A binder for this site on a bacterial RES domain-containing protein faces a mixed chemical problem. The surface places tyrosine rings and a proline beside charged side chains and exposed backbone, so covering the nonpolar parts risks burying polar groups without partners. Every structure and binding verdict here comes from computation, with no experimental measurement behind it.

Target sequence: MIVYRVANVKYKDSTLSGIGAEKVGGRWNSVGTRAVYCSENISLALLEYYVHSENIAYLPKKILIAKIKFPDEFVIEELDELPERWSQYPYSSKTTKVFTEVAKDINRFALKVPSTIVSLESNIILNPLFKEFGKVQIVEFIELPINDRLKKDKH

Starting binder: QTLLERIDRLRRSVDARYAEAARAIRASGNEELLGYLERDYRRAQQLLDEARAGESELSFDELEDRMQNAIERMRGLAAVNAEEEARRRAAQ

In silico complex, binder last:
Amino acid sequence: MIVYRVANVKYKDSTLSGIGAEKVGGRWNSVGTRAVYCSENISLALLEYYVHSENIAYLPKKILIAKIKFPDEFVIEELDELPERWSQYPYSSKTTKVFTEVAKDINRFALKVPSTIVSLESNIILNPLFKEFGKVQIVEFIELPINDRLKKDKH
Amino acid sequence: QTLLERIDRLRRSVDARYAEAARAIRASGNEELLGYLERDYRRAQQLLDEARAGESELSFDELEDRMQNAIERMRGLAAVNAEEEARRRAAQ
């Protein structure tokens, strides 16, 4: 299976570490929990990246996308129900606890969660502590230019 | 203690964390991290403003939970900034 994540050019080797989310938290993980946020397609990965950036004018002219592959037999869990107001910011502990519980178990690989940006599409959060995580591979880094129209001031 | 006093106390906690993180990140000149910090702070303030105006659907417990998560995230941004500063100095 293939998923996509915007990579940090300075720290390409850390793309699968989950340390960034560990330090600052995310919608689905608490501070202190490693999590690798991926998207099912490149366009969603780009949208997630742009929407989370307040100072889009300072983004590089090119974005680096990691193309990530893992075995099809790896289980990707889904949510039965979404917590109330799950899409709001600042994040609720009701959502940050969800992947935090997954990540405590080395037998659990990934969680599929809805996107707040494209609600009919999903992001996939990987557990870097998963016992077979060594089978997750970056098969390619893809360079994409940032469209200049996206660099206009936000209002 | 009134609800407004409790909301004002949450605001002071958020403001204090922001001020501490902003000082460190501005001193580093890290515009990207400052941008994330400013976004987090502005959205937290918007929820506090709505709650104080009686326009929020959040209970106080829900508001407090979201403010604590915002505080933790702002602390994390300051920690990332400090680590990047340490790496920059080590590289000369």

The binder docks mainly through its second and third helices. All changes are in the binder, and each mutant is built on and compared with the incumbent, the best design so far, initially the starting binder.

## Mutant 1

The predicted consequence of p.Glu31Lys, p.Arg39Leu and p.Glu57Ala is a large loss of binding. Originally, Glu31 in helix 2 rests on target Tyr58, Arg39 lies against target His52 and Glu54, and loop residue Glu57 grazes target Arg85. The mutant cannot be docked reliably, so its contacts and the culprit are unknown.

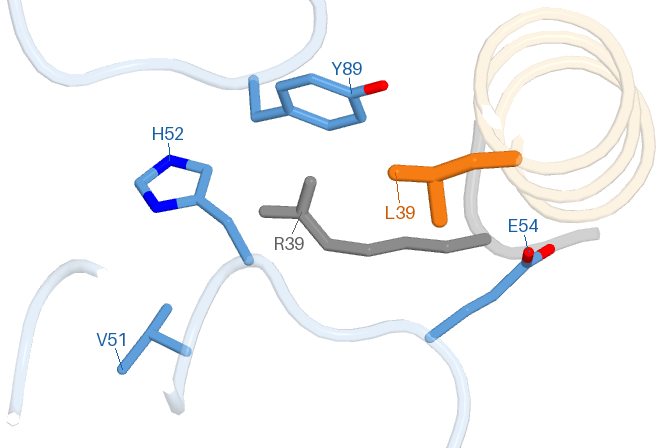
The p.Arg39Leu change near target Val51, His52, Glu54 and Tyr89, with the old side chain gray, the new orange and target residues blue. These views use one predicted model apiece and draw its polar contacts as dashes; the text follows the consensus of the predictions, so the two can differ.

## Mutant 2

Together, p.Asp40Val, p.Ala44Val and p.Glu72Met seem to hurt badly, leaving no dependable model of the complex. Valine cannot reproduce Asp40's hydrogen bond to target Tyr89, one possible cause. Ala44 and Glu72 only brush target Pro90 and Val31, respectively.

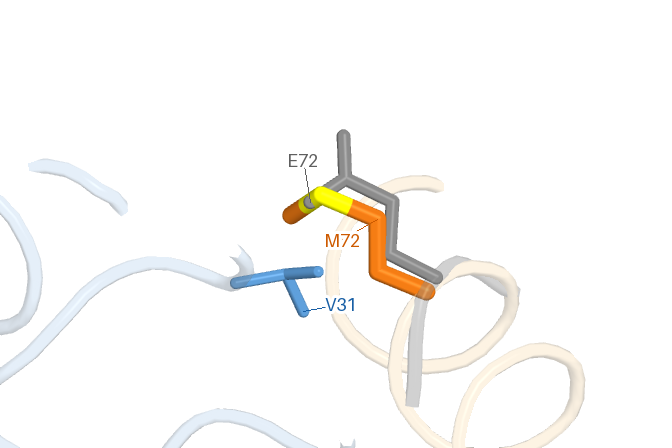
The p.Glu72Met change near target Val31, overlaid on the incumbent's pose.

## Mutant 3

The computed binding call for p.Leu47Trp, p.Glu62Leu and p.Arg73Leu is a large loss, with docking uncertain. Tryptophan adds bulk where Leu47 meets target Pro90. In helix 3, leucines can replace neither Glu62's salt bridge to target Arg85 nor Arg73's hydrogen bond to the target Gly25 backbone.

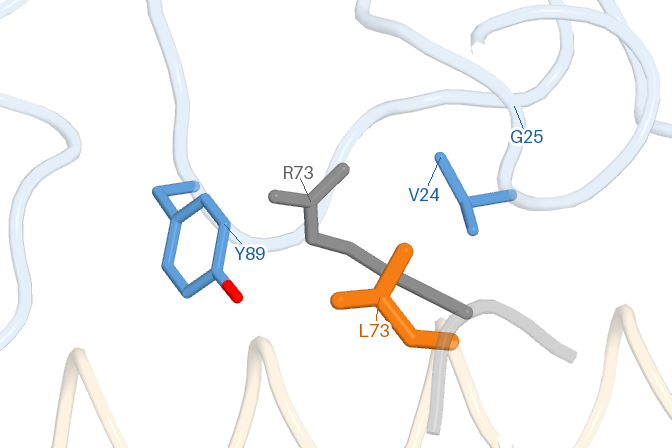
The p.Arg73Leu change near target Val24, Gly25 and Tyr89.

## Mutant 4

Owing to p.Leu47Trp, p.Glu72Gln and p.Glu84Leu, the modelled complex weakens sharply and loses its defined arrangement. The two glutamates only skim target Val31 and Tyr11. Trp47 recurs, suggesting crowding at target Pro90, but it is never tested alone.

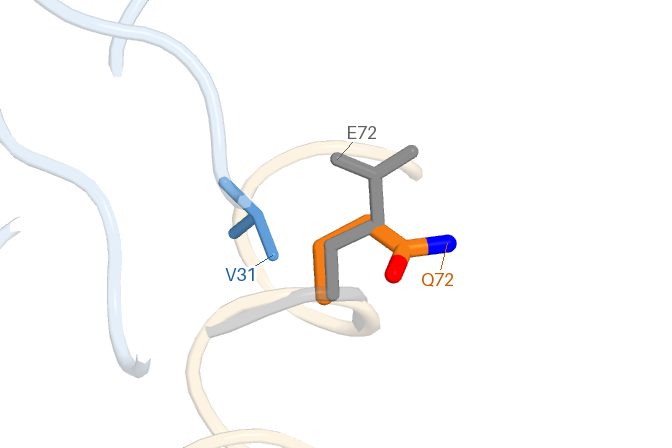
The p.Glu72Gln change near target Val31, overlaid on the incumbent's pose.

## Mutant 5

The combination p.Leu34Ala, p.Val80Thr and p.Arg87Glu is predicted to weaken binding greatly, with no trustworthy placement. Leu34 has no stable target contact here. Late in helix 3, threonine adds polarity where Val80 meets target Lys23, and glutamate reverses the charge lying against target Tyr11.

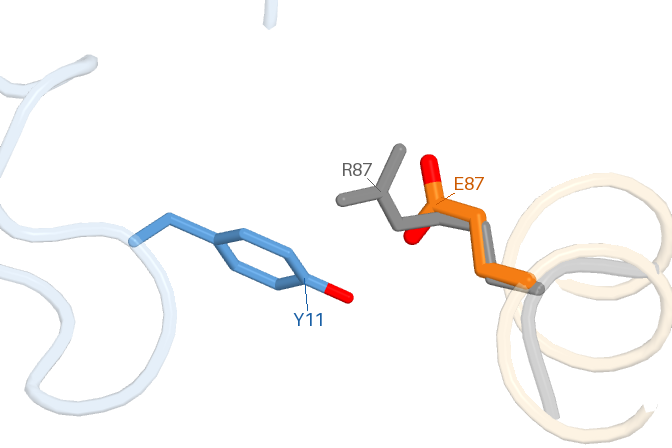
The p.Arg87Glu change near target Tyr11, overlaid on the incumbent's pose.

## Mutant 6

With p.Arg39Tyr alone, predicted target engagement falls far below the incumbent's. A neutral ring replaces the flexible cation beside target His52 and Glu54. Lost charge attraction might matter in this background, but no reliable complex emerges to check.

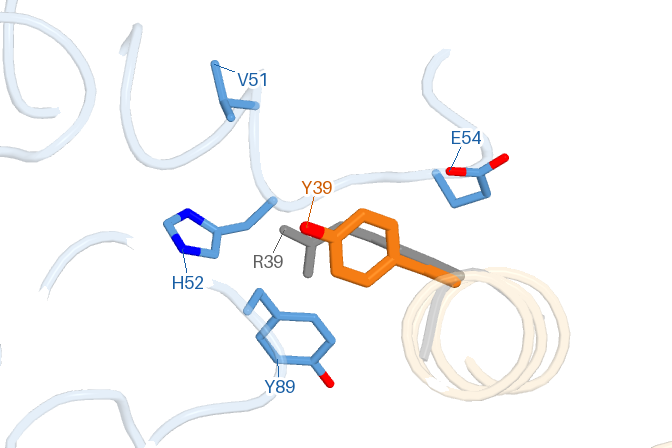
The p.Arg39Tyr change near target Val51, His52, Glu54 and Tyr89, overlaid on the incumbent's pose.

## Mutant 7

For p.Ala44Arg, p.Ala70Phe and p.Gly76Asp, the expected consequence is a large loss of binding. All three enlarge small residues: the alanines face target Pro90, and Gly76 grazes target Lys23 and Val24. Crowding is plausible, although the docking is too uncertain to show it.

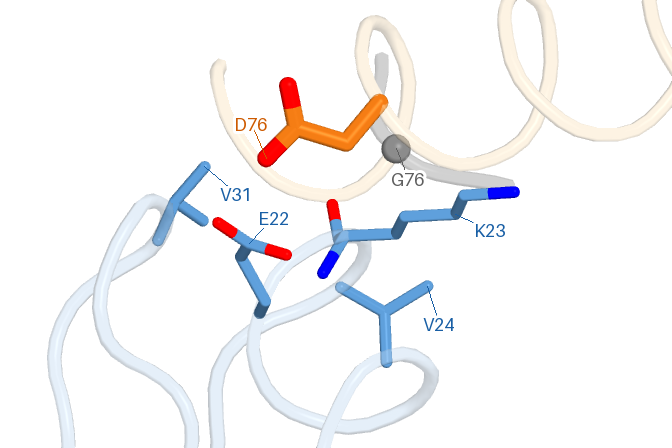
The p.Gly76Asp change near target Glu22, Lys23, Val24 and Val31, overlaid on the incumbent's pose.

## Mutant 8

The p.Gly76Ile change seems to hurt severely, and the model finds no settled binding position. Both polar and nonpolar replacements have now fared poorly, suggesting that helix 3 has little room beside target Lys23 and Val24.

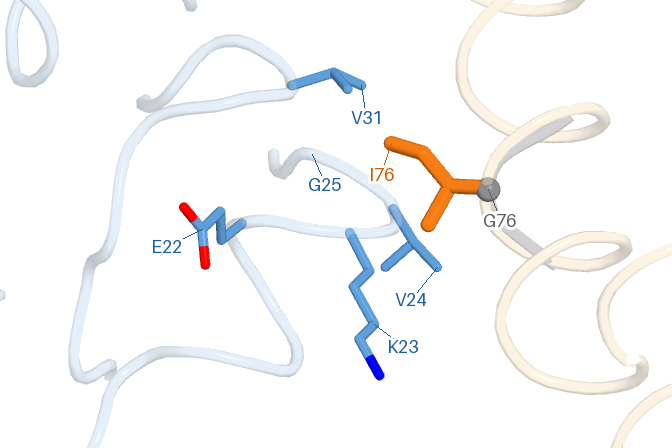
The p.Gly76Ile change near target residues Glu22 to Gly25 and Val31, overlaid on the incumbent's pose.

## Mutant 9

The predicted binding call for p.Glu72Met is a large loss, again without credible docking. Glu72's faint contact with target Val31 does not explain this. The change alone could account for mutant 2, leaving the valines there unjudged.

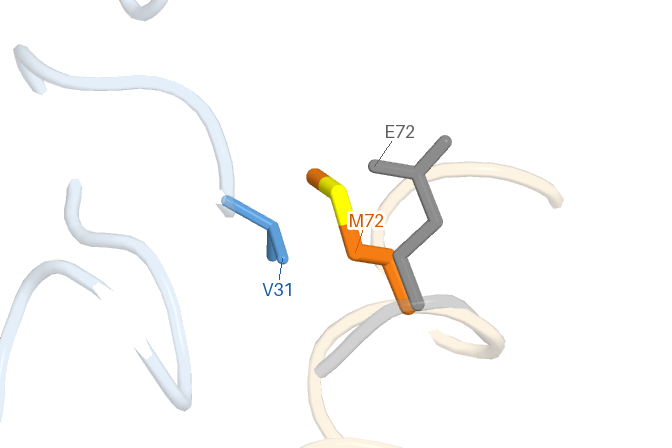
The lone p.Glu72Met change near target Val31, overlaid on the incumbent's pose.

## Mutant 10

Owing to p.Arg43Leu, p.Asp65Thr and p.Val80Asp, the computed complex weakens greatly and becomes ill-defined. Arg43 lies on target Tyr89, and Val80 on target Lys23. Asp65 hydrogen-bonds to both the side chain and backbone of target Ser93, which threonine may struggle to match.

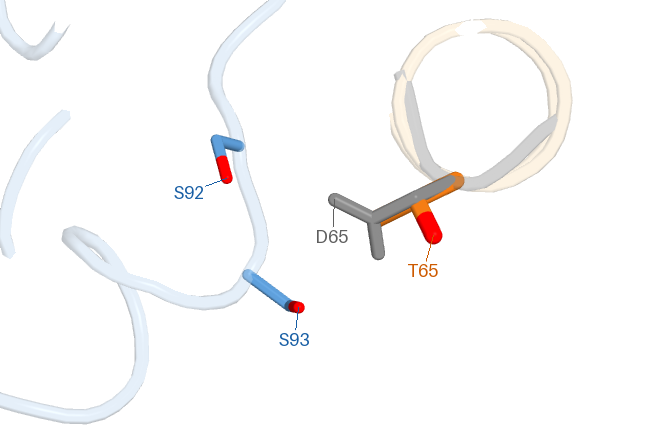
The p.Asp65Thr change near target Ser92 and Ser93, overlaid on the incumbent's pose.

## Mutant 11

Together, p.Glu31Gln, p.Tyr36Gln and p.Arg43Trp are predicted to strengthen binding. Gln31 keeps the contact with target Tyr58 while shedding a charge. Tyr36 grazes target His52, Ser53 and Glu54, whereas Gln36 grazes only His52. Trp43 replaces arginine against target Tyr89, where a broad aromatic face may fit better, and binder Arg73 gains packing on target Tyr91. No single change can take the credit, and all three pass into the new incumbent.

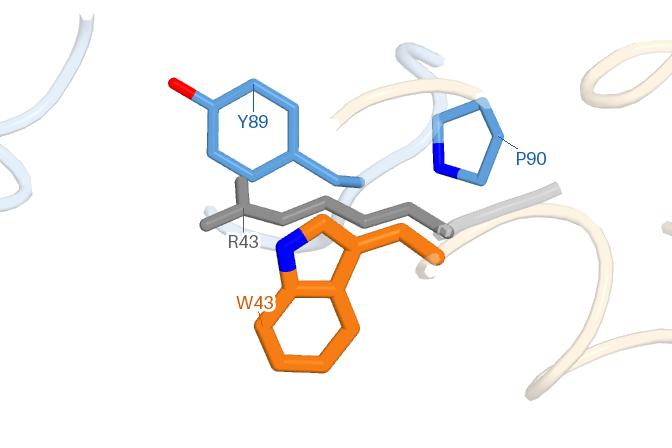
The p.Arg43Trp change near target Tyr89 and Pro90.

## Mutant 12

With p.Arg39Tyr on this background, predicted engagement improves, and the mutant becomes the incumbent. Arg39 packs against and hydrogen-bonds to target His52 and Tyr89. Tyrosine gives up those bonds but spreads across target Val51, His52, Ser53, Glu54 and Tyr89. Binder Arg42 and Asn69 also gain packing on target Glu54 and Tyr91, respectively.

This same change fares very poorly in mutant 6. Its value evidently depends on mutant 11's changes, perhaps because neighbouring Gln36 or Trp43 helps seat the ring.

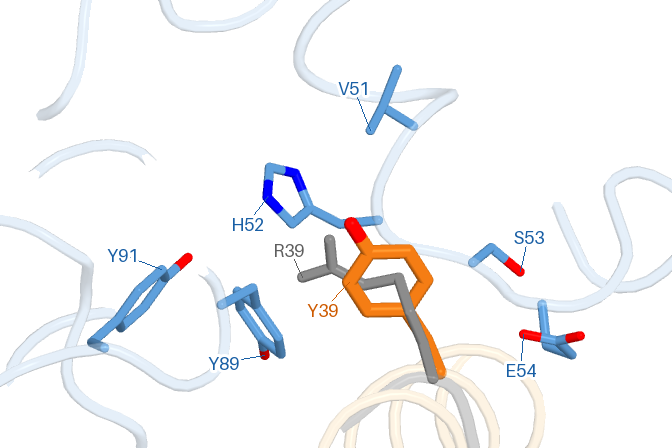
The p.Arg39Tyr change near target Val51 to Glu54, Tyr89 and Tyr91.

## Mutant 13

The predicted consequence of p.Leu34Arg, p.Ala44Phe and p.Val80Phe is little difference in binding, so the incumbent stays. Phe44 turns a light touch on target Pro90 into packing on both Pro90 and Tyr89, and Phe80 retains the contact with target Lys23. Binder Arg73 gains a hydrogen bond to the target Val24 backbone.

However, Arg34 loses the packing that Leu34 now makes on target Tyr58. Binder Glu32 loses its hydrogen bond to target Tyr49, while binder Gly35 and Glu38 lose contacts with target Glu54. Gains and losses may cancel.

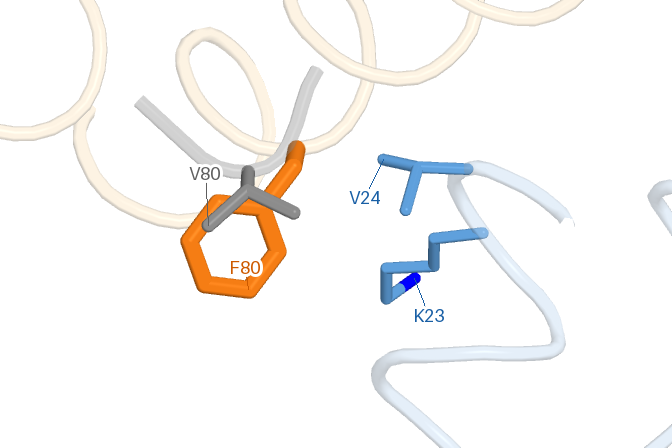
The p.Val80Phe change near target Lys23 and Val24.

## Mutant 14

Collectively, p.Gly35Thr, p.Trp43Asn and p.Leu77Ile seem to hurt badly, leaving the binder's position unresolved. Gly35 makes a backbone-to-backbone hydrogen bond with target Glu54, a close approach that threonine could obstruct. Asparagine removes the large ring against target Tyr89, and isoleucine reshapes the contact with target Val24.

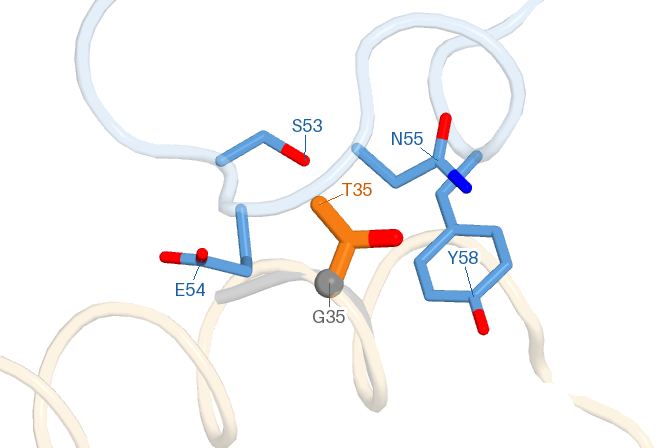
The p.Gly35Thr change near target Ser53, Glu54, Asn55 and Tyr58, overlaid on the incumbent's pose.

## Mutant 15

The computed binding call for p.Glu38Leu, p.Ala70Val and p.Glu72Lys is a gain, and all three enter the incumbent. Leu38 keeps the packing on target Glu54 and adds target Tyr58, plausibly relieving repulsion between two acids. Val70 remains on target Pro90 with more nonpolar surface, and Lys72 still only brushes target Val31.

Binder Arg66 gains packing on target Tyr91 as binder Asn69 loses it. A salt bridge from binder Glu57 to target Arg85 and a hydrogen bond from Arg66 to target Gln88 also disappear, so improvement need not preserve every polar contact.

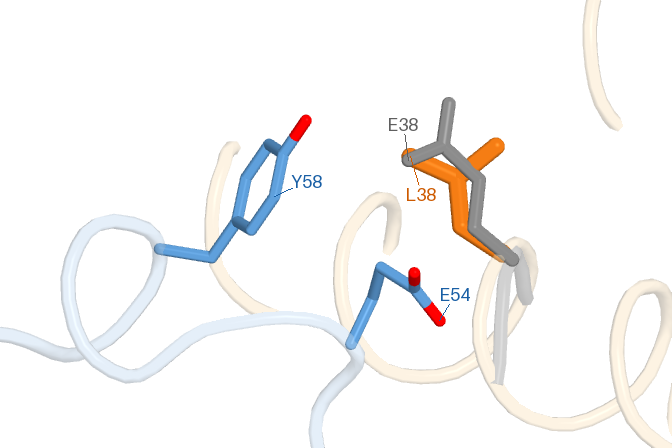
The p.Glu38Leu change near target Glu54 and Tyr58.

## Mutant 16

Owing to p.Gln31Ser, p.Tyr39Ile and p.Arg87Lys, the modelled complex weakens, and the incumbent stands. Ser31 loses steady contact with target Tyr58, Ile39 keeps only target Glu54 from tyrosine's broad footprint, and Lys87 merely skims target Tyr11, where arginine packs. Binder Glu32 loses its hydrogen bonds to target Tyr49 and Tyr58, and binder Leu34 leaves Tyr58. The smaller side chains probably lack reach.

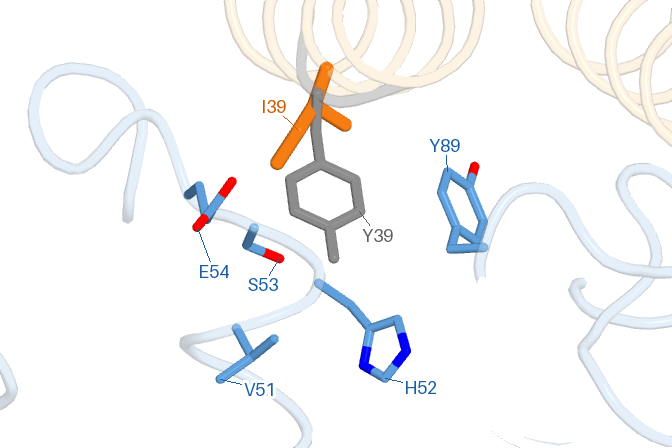
The p.Tyr39Ile change near target Val51 to Glu54 and Tyr89.

## What the target asks of a binder

The best design is mutant 15, with a confidently modelled interface and far better predicted binding than the start. It carries p.Glu31Gln, p.Tyr36Gln, p.Glu38Leu, p.Arg39Tyr, p.Arg43Trp, p.Ala70Val and p.Glu72Lys.

Final binder: QTLLERIDRLRRSVDARYAEAARAIRASGNQELLGQLLYDYRWAQQLLDEARAGESELSFDELEDRMQNVIKRMRGLAAVNAEEEARRRAAQ

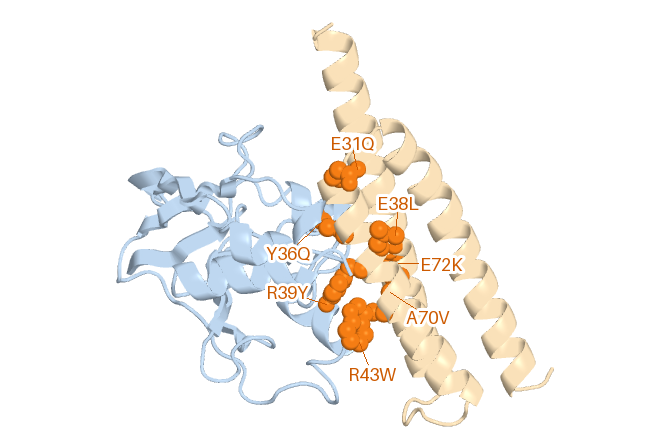
The final complex, with the target pale blue, the binder pale orange and side chains differing from the start as orange spheres.

The predictions favor covering the target's rings. In helix 2, Gln31, Leu34 and Leu38 meet target Tyr58, while the aromatic Tyr39 and Trp43 meet target Tyr89, with Tyr39 helpful only after mutant 11's changes. Nonpolar Leu47, Met67 and Val70 cover target Pro90, and Leu77 covers target Val24.

Polar partners surround this packing. Binder Arg42, Glu62 and Glu83 form salt bridges with target Glu54, Arg85 and Lys23, respectively. Binder Glu32, Asp40, Asp65, Arg66, Asn69 and Arg73 supply hydrogen bonds, many to target backbone.

The predictions favor keeping glycine at binder position 76 and avoiding methionine at 72. More tentatively, because these changes come in groups, they also argue against enlarging Gly35, placing tryptophan at 47, or shrinking the side chains at 31, 39, 43 and 87.